# Design review: an antibody Fv against a Caballeronia KTSC domain-containing protein

Target sequence: MQTYRNVAGNSGVSAFEILRDGIRVRFADGRTYLYNYRQSGRAHVEQIKQRARAGRGLSSYISQTRVPYADKQDPRDD

Starting Fv, with VH and VL each numbered sequentially: VH: EVQLVESGGGLVQPGGSLRLSCAASGFTLSYYYMHWVRQSPGKGLEWVARIDTYDGETRYADSVKGRFTISADTSKNTAYLQMNSLRAEDTAIYYCSRRIFFFLINFDYWGQGTLVTVSS VL: DIQMTQSPILLSASVGDRVTITCRASQDVGGAVAWYQQRTNGSPRLLIYSYNYRLSGVPSRFSGSRSGTDFTLTISSLQPEDIADYYCQQSFGSRFTFGAGTKVEIK

Here is the predicted structure of the unmutated complex.
Amino acid sequence: MQTYRNVAGNSGVSAFEILRDGIRVRFADGRTYLYNYRQSGRAHVEQIKQRARAGRGLSSYISQTRVPYADKQDPRDD
Amino acid sequence: EVQLVESGGGLVQPGGSLRLSCAASGFTLSYYYMHWVRQSPGKGLEWVARIDTYDGETRYADSVKGRFTISADTSKNTAYLQMNSLRAEDTAIYYCSRRIFFFLINFDYWGQGTLVTVSS
Amino acid sequence: DIQMTQSPILLSASVGDRVTITCRASQDVGGAVAWYQQRTNGSPRLLIYSYNYRLSGVPSRFSGSRSGTDFTLTISSLQPEDIADYYCQQSFGSRFTFGAGTKVEIK
């Protein structure tokens, strides 16, 4: 995964991985979300990719638009 | 104006149960993680539990796992902590607080707290 | 769980002094550390998050810094209203932990 620059400094996003038809986003609390064209929609995925590359606005976009995700992996609790 | 009000504390015997409520106003519960944090003279501040109000996913401190259940009712804008099998070491002031999704900003608003005393 | 070792436990200083409170995380937490103030009979109040971001409305004399797993809260010129307990807290992962607290008092 590539490190998210976090230009504003207040985002919980730590890393991302750009895929052909999606993007995987990792958060500082260890959660990882997969957004893809099929489940999330192409428009949402491309907006997430744009913000990931820019290093800003990613957390705001996902939170405010409630983008549906294709997969969510929670960190080990124990 | 953001406000959190805890209620439901009281005196209870060991092995007993209590249900705490956290009534929220000034924000929509469904956009936040809701947390319970407790404070006692012996242990200071101790995080207890959180709920992701979007998908209902929960996390618990090891000290309360299996005995406490956090829940939320977004239609009532209220979070809850069901406390079962209470022990003397659960005696504390219980605060609720919020955390916005996917941001590093943390517990920016706290309620006034509700006292739970577990004593035989 | 990640331990946050906070020092000192008690800090006595004069008005106008520069005071420093330190927390050491038992493992890497990135910058996911917050600082809280709690006055007598009050609830905790967030001061600093993401180790060095001051919450709006918090006086500019409060600042945070980081060196590896060592985190520091600094009050550049102690004021009488700063008499309180101060706590650090890590927010790395899904299970948060707090430092034991530092009581700040005026000499």

All structures and binding changes here are computational predictions, unconfirmed by measurement.

## Trial 1: VH Arg99→Leu + VH Phe102→Leu

Versus the starting design, this pair is predicted to bind worse. VH Arg99 only grazes target Asp29, whereas VH Phe102 nestles against target Phe27, Ile62 and Ser63. Leucine may fill that largely hydrophobic site less well, but the variant has no reliable pose to confirm this.

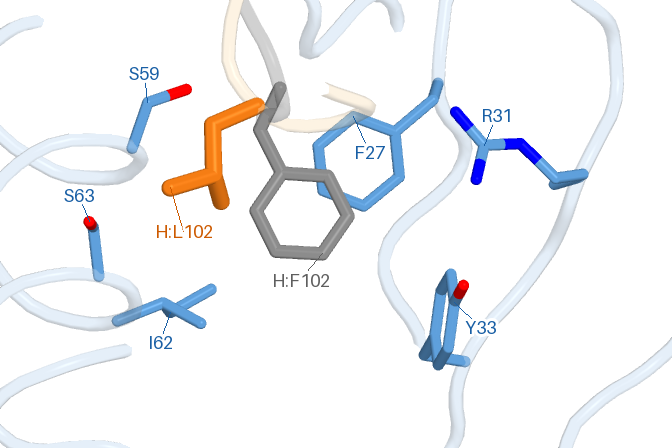
VH Phe102→Leu near target Phe27, Ile62 and Ser63, with the old side chain gray, the new orange and target residues blue. Only one of the repeated predictions is pictured each time, with dashes for its possible hydrogen bonds; the description keeps to bonds found in a majority of the models.

## Trial 2: VH Ser30→Leu + VL Gly93→Glu

These mutations push predicted binding downward. VH Ser30 has no stable target contact, and VL Gly93 brushes target Ala28 and Asp29. The variant cannot be placed confidently, though glutamate could crowd or repel that aspartate.

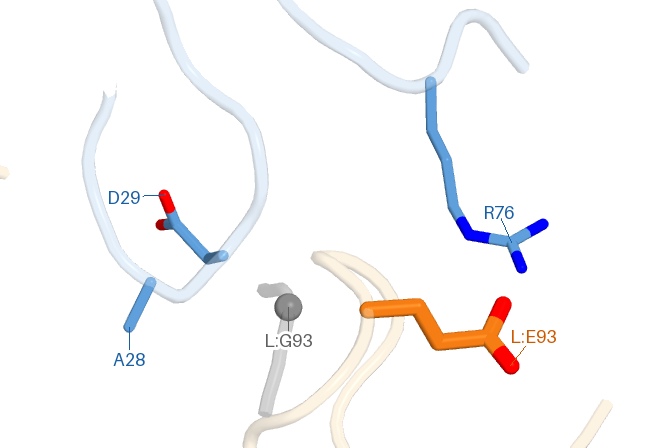
VL Gly93→Glu near target Ala28, Asp29 and Arg76.

## Trial 3: VH Ile100→Glu + VH Phe101→Ile

Benchmarked against the starting design, this variant ranks far higher for predicted binding and becomes the current lead. Neither original residue engages the target steadily, nor does VH Glu100, but the VH Ile101 backbone hydrogen-bonds to target Arg31.

VH Arg50 exchanges its repulsive proximity to target Arg31 for a salt bridge with target Asp74, and VH Asp55 gains a hydrogen bond to target Tyr69. VH Tyr33 and Asp52 lose their bonds to target Arg31. The benefit may come from a resettled interface, and neither mutation can be credited alone.

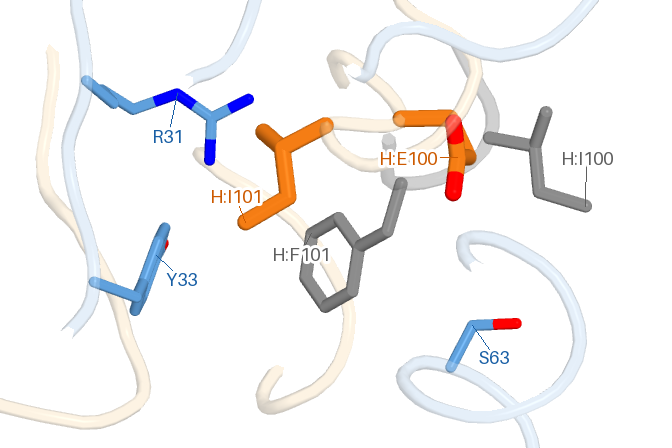
VH Ile100→Glu + VH Phe101→Ile near target Arg31, Tyr33 and Ser63.

## Trial 4: VH Tyr31→His + VH Leu104→Tyr

Predicted affinity falls sharply relative to the current lead. VH His31 preserves the contacts with target Arg66. VH Leu104 lies against target Gly12, Ala28 and Asp29; tyrosine keeps Ala28 but shifts toward Asn10 and Ser11. Salt bridges from VH Arg50 to target Asp74 and VH Arg99 to target Asp29 disappear, perhaps because the larger ring displaces the binder.

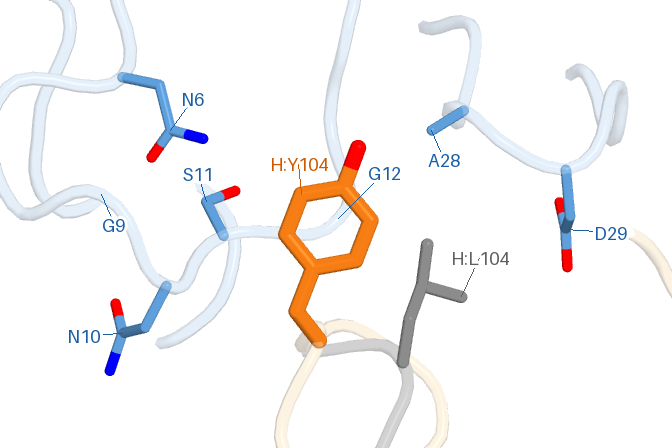
VH Leu104→Tyr near target Asn10, Ser11, Gly12 and Ala28.

## Trial 5: VH Arg59→Tyr + VH Phe103→Tyr

This pair leaves the modelled hold looser than the current lead's. VH Tyr103 retains the packing against target Asn10, Ser59 and Ser60 and adds a hydrogen bond to the Ser60 backbone. VH Tyr59 reduces a salt bridge with target Asp77 to a hydrogen bond and releases the target Pro75 backbone. Lost charge pairing may outweigh the additions.

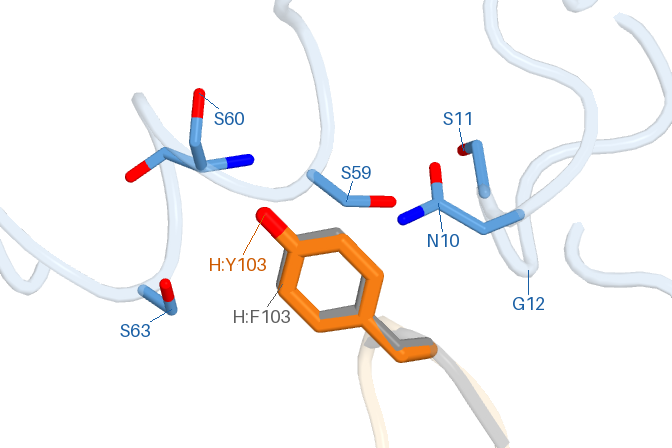
VH Phe103→Tyr near target Asn10, Ser59 and Ser60.

## Trial 6: VH Ile101→Ala + VH Phe103→Gly

Versus the current lead, this variant is expected to bind far worse. No dependable pose emerges. Alanine could in principle keep the backbone bond to target Arg31, but glycine cannot replace a ring resting on target Asn10, Ser59 and Ser60, and may also loosen CDR-H3.

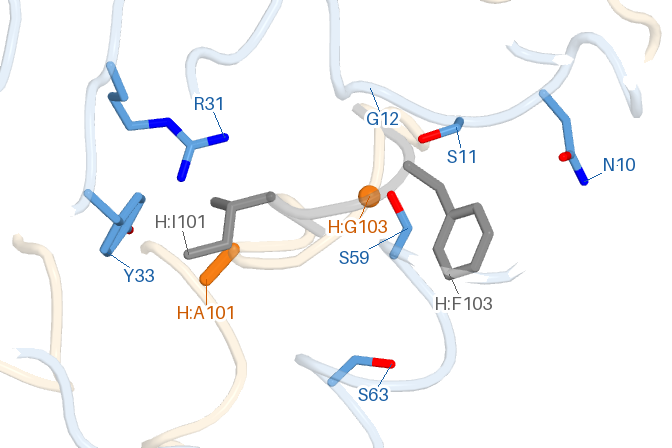
VH Ile101→Ala + VH Phe103→Gly, overlaid on the earlier pose, near target Asn10, Arg31 and Ser59.

## Trial 7: VH Asp55→Asn + VH Phe103→Pro

Together these drive computed binding steeply downward, leaving the pose uncertain. Asparagine removes the charge that pairs VH Asp55 with target Lys72. Proline removes the aromatic surface facing target Asn10 and Ser59 and constrains the backbone. Either could be costly.

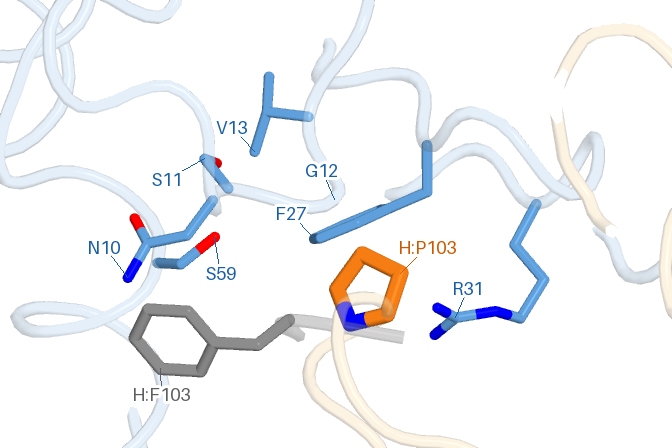
VH Phe103→Pro, overlaid on the earlier pose, near target Asn10, Gly12 and Ser59.

## Trial 8: VH Arg99→Lys + VH Phe103→Gly

Against the current lead, this variant ranks far lower for predicted binding. VH Lys99 preserves arginine's salt bridge to target Asp29. VH Gly103 abandons target Asn10, Ser59 and Ser60 for a backbone bond to target Arg31, while VH Phe102 loses its backbone pairing with target Gly12. CDR-H3 appears to slip without the ring.

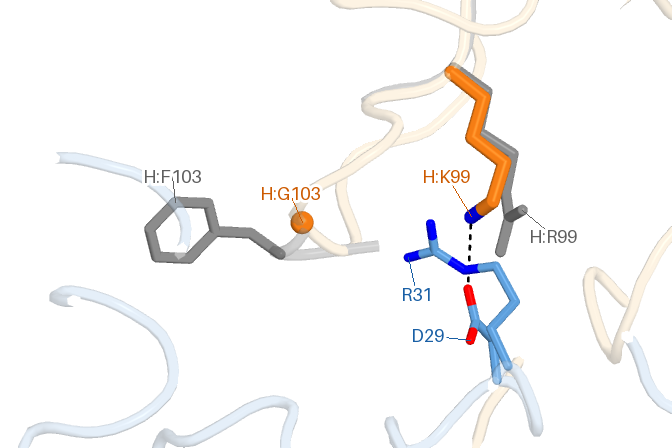
VH Arg99→Lys + VH Phe103→Gly near target Asp29 and Arg31, with the old binder overlaid on the new pose.

## Trial 9: VH Tyr54→Arg + VH Arg59→Glu

Predicted affinity decreases from the current lead. VH Arg54 still leans on target Tyr69, but VH Glu59 loses arginine's bonds to target Pro75 and Asp77. Neighbouring salt bridges to target Asp74 and Asp77 also vanish, suggesting that this acidic tail disfavors an added negative charge here.

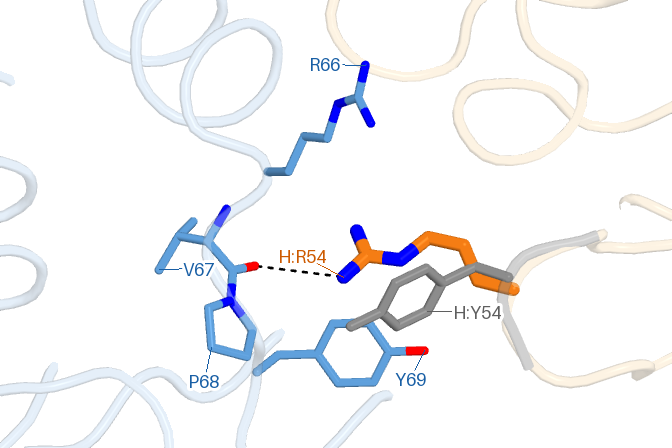
VH Tyr54→Arg near target Arg66, Pro68 and Tyr69.

## Trial 10: VH Phe102→His + VH Phe103→Pro

The predicted grip is much looser than the current lead's. The original rings together cover target Asn10, Phe27, Ser59, Ser60, Ile62 and Ser63. Histidine is more polar and proline may distort the loop, although no trustworthy pose shows what happens.

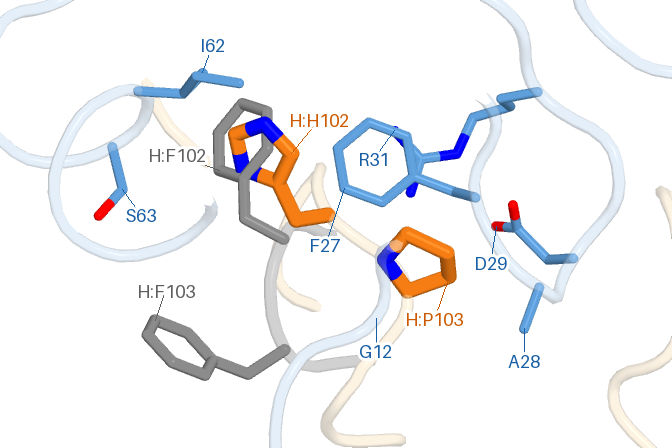
VH Phe102→His + VH Phe103→Pro, overlaid on the earlier pose, near target Gly12, Phe27 and Ile62.

## Trial 11: VH Arg99→Pro + VL Gly93→Ile

This pair is predicted to bind far worse than the current lead. Both original residues hold target Asp29, VH Arg99 by a salt bridge and VL Gly93 backbone to backbone. The new arrangement is unresolved, but proline removes the charge and isoleucine may obstruct the close approach.

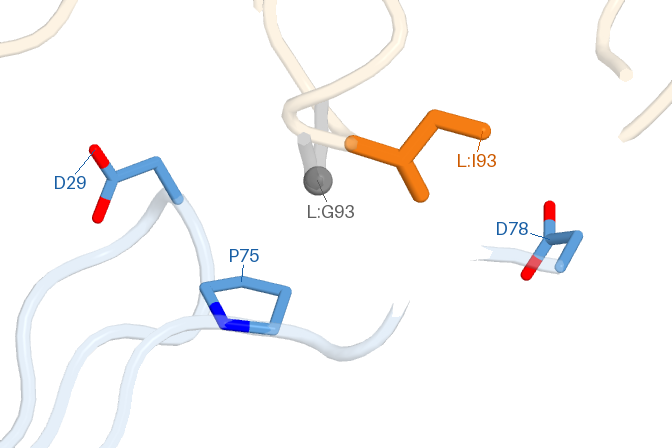
VL Gly93→Ile, overlaid on the earlier pose, near target Asp29, Pro75 and Asp78.

## Trial 12: VH Phe103→Tyr + VL Arg95→Ser

These mutations send modelled binding far below the current lead's. VH Tyr103 again bonds to the target Ser60 backbone, but now leaves target Asn10. VL Ser95 touches target Arg76, giving up a positive charge near target Asp77 and Asp78. Bonds from VH Tyr31 to target Arg66 and VH Lys65 to target Asp77 also break, so the cost may be distributed.

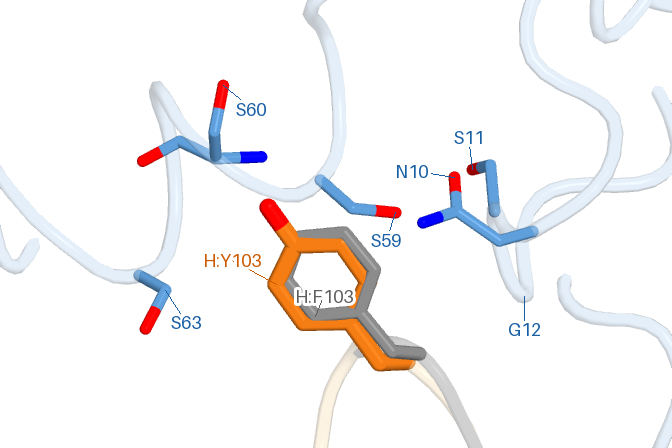
VH Phe103→Tyr beside target Asn10, Ser59 and Ser60.

## Trial 13: VH Asp52→Asn + VH Asp55→Asn

Compared with the current lead, this variant ranks far lower for computed binding. Both aspartates form salt bridges with target Lys72. Asparagine is similar in size but neutral, which points to lost charge as the cause, though the variant yields no reliable pose.

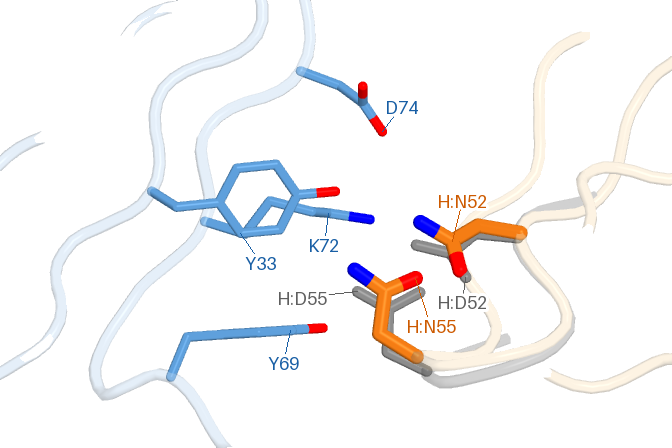
VH Asp52→Asn + VH Asp55→Asn, overlaid on the earlier pose, near target Tyr69 and Lys72.

## Trial 14: VH Ser30→Asp + VH Arg99→Lys

Predicted affinity increases, and both mutations join the current lead. VH Asp30, like serine, only skims target Arg66, but offers a complementary charge. VH Lys99 gives up the bridge to target Asp29 while escaping repulsion from target Arg31. VH Phe102 gains packing against target Tyr33, and VH Leu104 pairs backbones with target Asn10. These gains may offset losses such as the bond from VH Tyr31 to target Arg66.

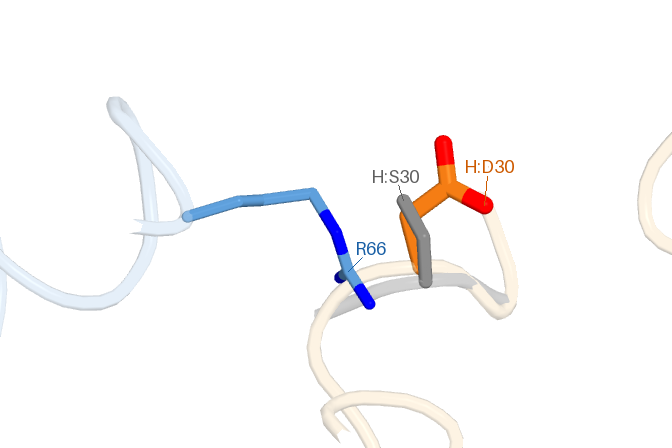
VH Ser30→Asp near target Arg66, with the old binder overlaid on the new pose.

## Trial 15: VH Phe103→Gly + VL Ser94→Thr

This pair leaves the predicted hold far weaker than the current lead's, with no well-defined pose. VL Ser94 only brushes target Arg76 and Asp77, and threonine is a modest change. Stripping the VH Phe103 ring from target Asn10, Ser59 and Ser60 is the likelier cause.

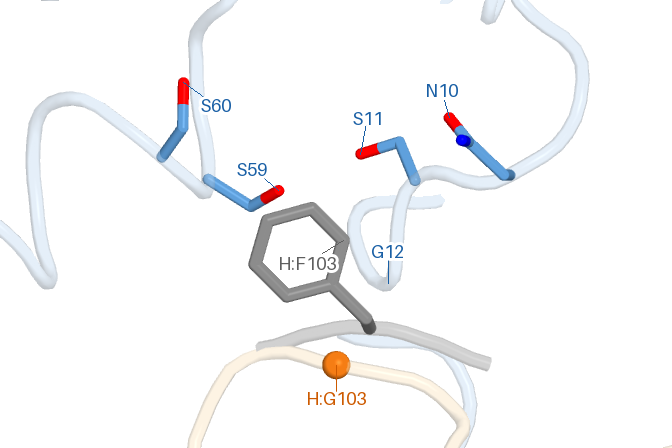
VH Phe103→Gly near target Asn10, Ser59 and Ser60.

## Trial 16: VH Leu29→Phe + VH Glu57→Asp

Versus the current lead, this variant is predicted to bind better and replaces it. The shorter VH Asp57 keeps the salt bridge to target Lys72 without glutamate's proximity to target Asp77, plausibly easing repulsion. VL Ile2 and Phe92 gain packing against target Arg76 and Gly30, respectively. VH position 29 has no stable contact before or after, but could act indirectly.

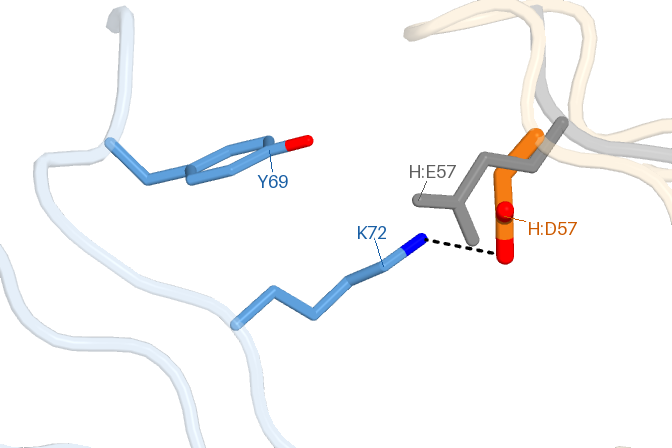
VH Glu57→Asp near target Tyr69 and Lys72.

## Trial 17: VH Tyr31→Asn + VH Phe103→Gly

These mutations push predicted binding sharply down from the current lead. VH Asn31 trades packing against target Gln64 for a hydrogen bond to target Arg66. VH Gly103 disengages from target Asn10 and Ser59, and VH Phe102 loses its backbone bonds to target Gly12 and Ser59. The missing ring again seems to unseat its neighbour.

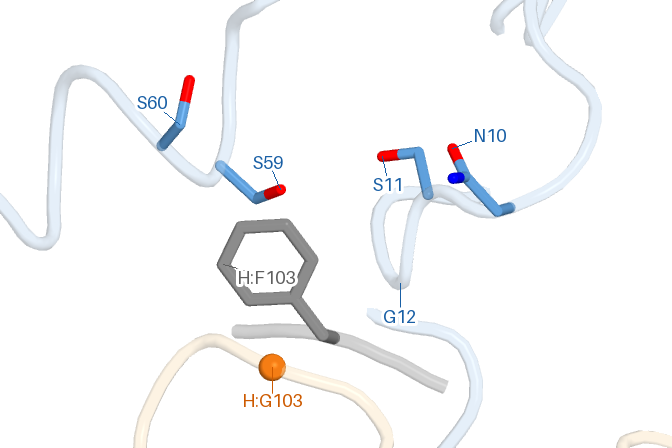
VH Phe103→Gly beside target Asn10, Gly12 and Ser59.

## The final design

The trial 16 variant is the best overall and is predicted to bind far better than the start. It carries VH Leu29→Phe + Ser30→Asp + Glu57→Asp + Arg99→Lys + Ile100→Glu + Phe101→Ile, with VL unchanged.

Final Fv: VH: EVQLVESGGGLVQPGGSLRLSCAASGFTFDYYYMHWVRQSPGKGLEWVARIDTYDGDTRYADSVKGRFTISADTSKNTAYLQMNSLRAEDTAIYYCSRKEIFFLINFDYWGQGTLVTVSS VL: DIQMTQSPILLSASVGDRVTITCRASQDVGGAVAWYQQRTNGSPRLLIYSYNYRLSGVPSRFSGSRSGTDFTLTISSLQPEDIADYYCQQSFGSRFTFGAGTKVEIK

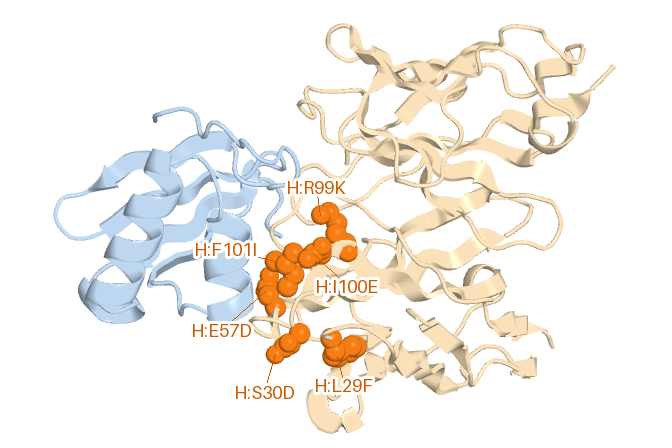
The final complex, with the target pale blue, the binder pale orange and mutated side chains as orange spheres.

## What this target wants from a binder

Mutations were always paired, so preferences at single positions are inferred. The predictions favor a hydrophobic CDR-H3 tip: VH Phe102 against target Phe27, Tyr33 and Ile62, VH Phe103 against target Asn10 and Ser59, and VH Leu104 along target Asn10 to Gly12, secured by backbone hydrogen bonds.

Around that tip, they favor complementary charges. Acidic VH Asp52, Asp55 and Asp57 surround target Lys72, and VH Asp30 pairs with target Arg66 in the final model. Basic VH Arg59, VH Lys65 and VL Arg95 meet target Asp77 and Asp78. Small VL Gly93 suits the close approach to target Asp29.

The predictions argue against replacing either tip phenylalanine, enlarging VH Leu104 or VL Gly93, putting proline into CDR-H3, neutralizing the acids around target Lys72, or removing positive charge facing the target's acidic tail.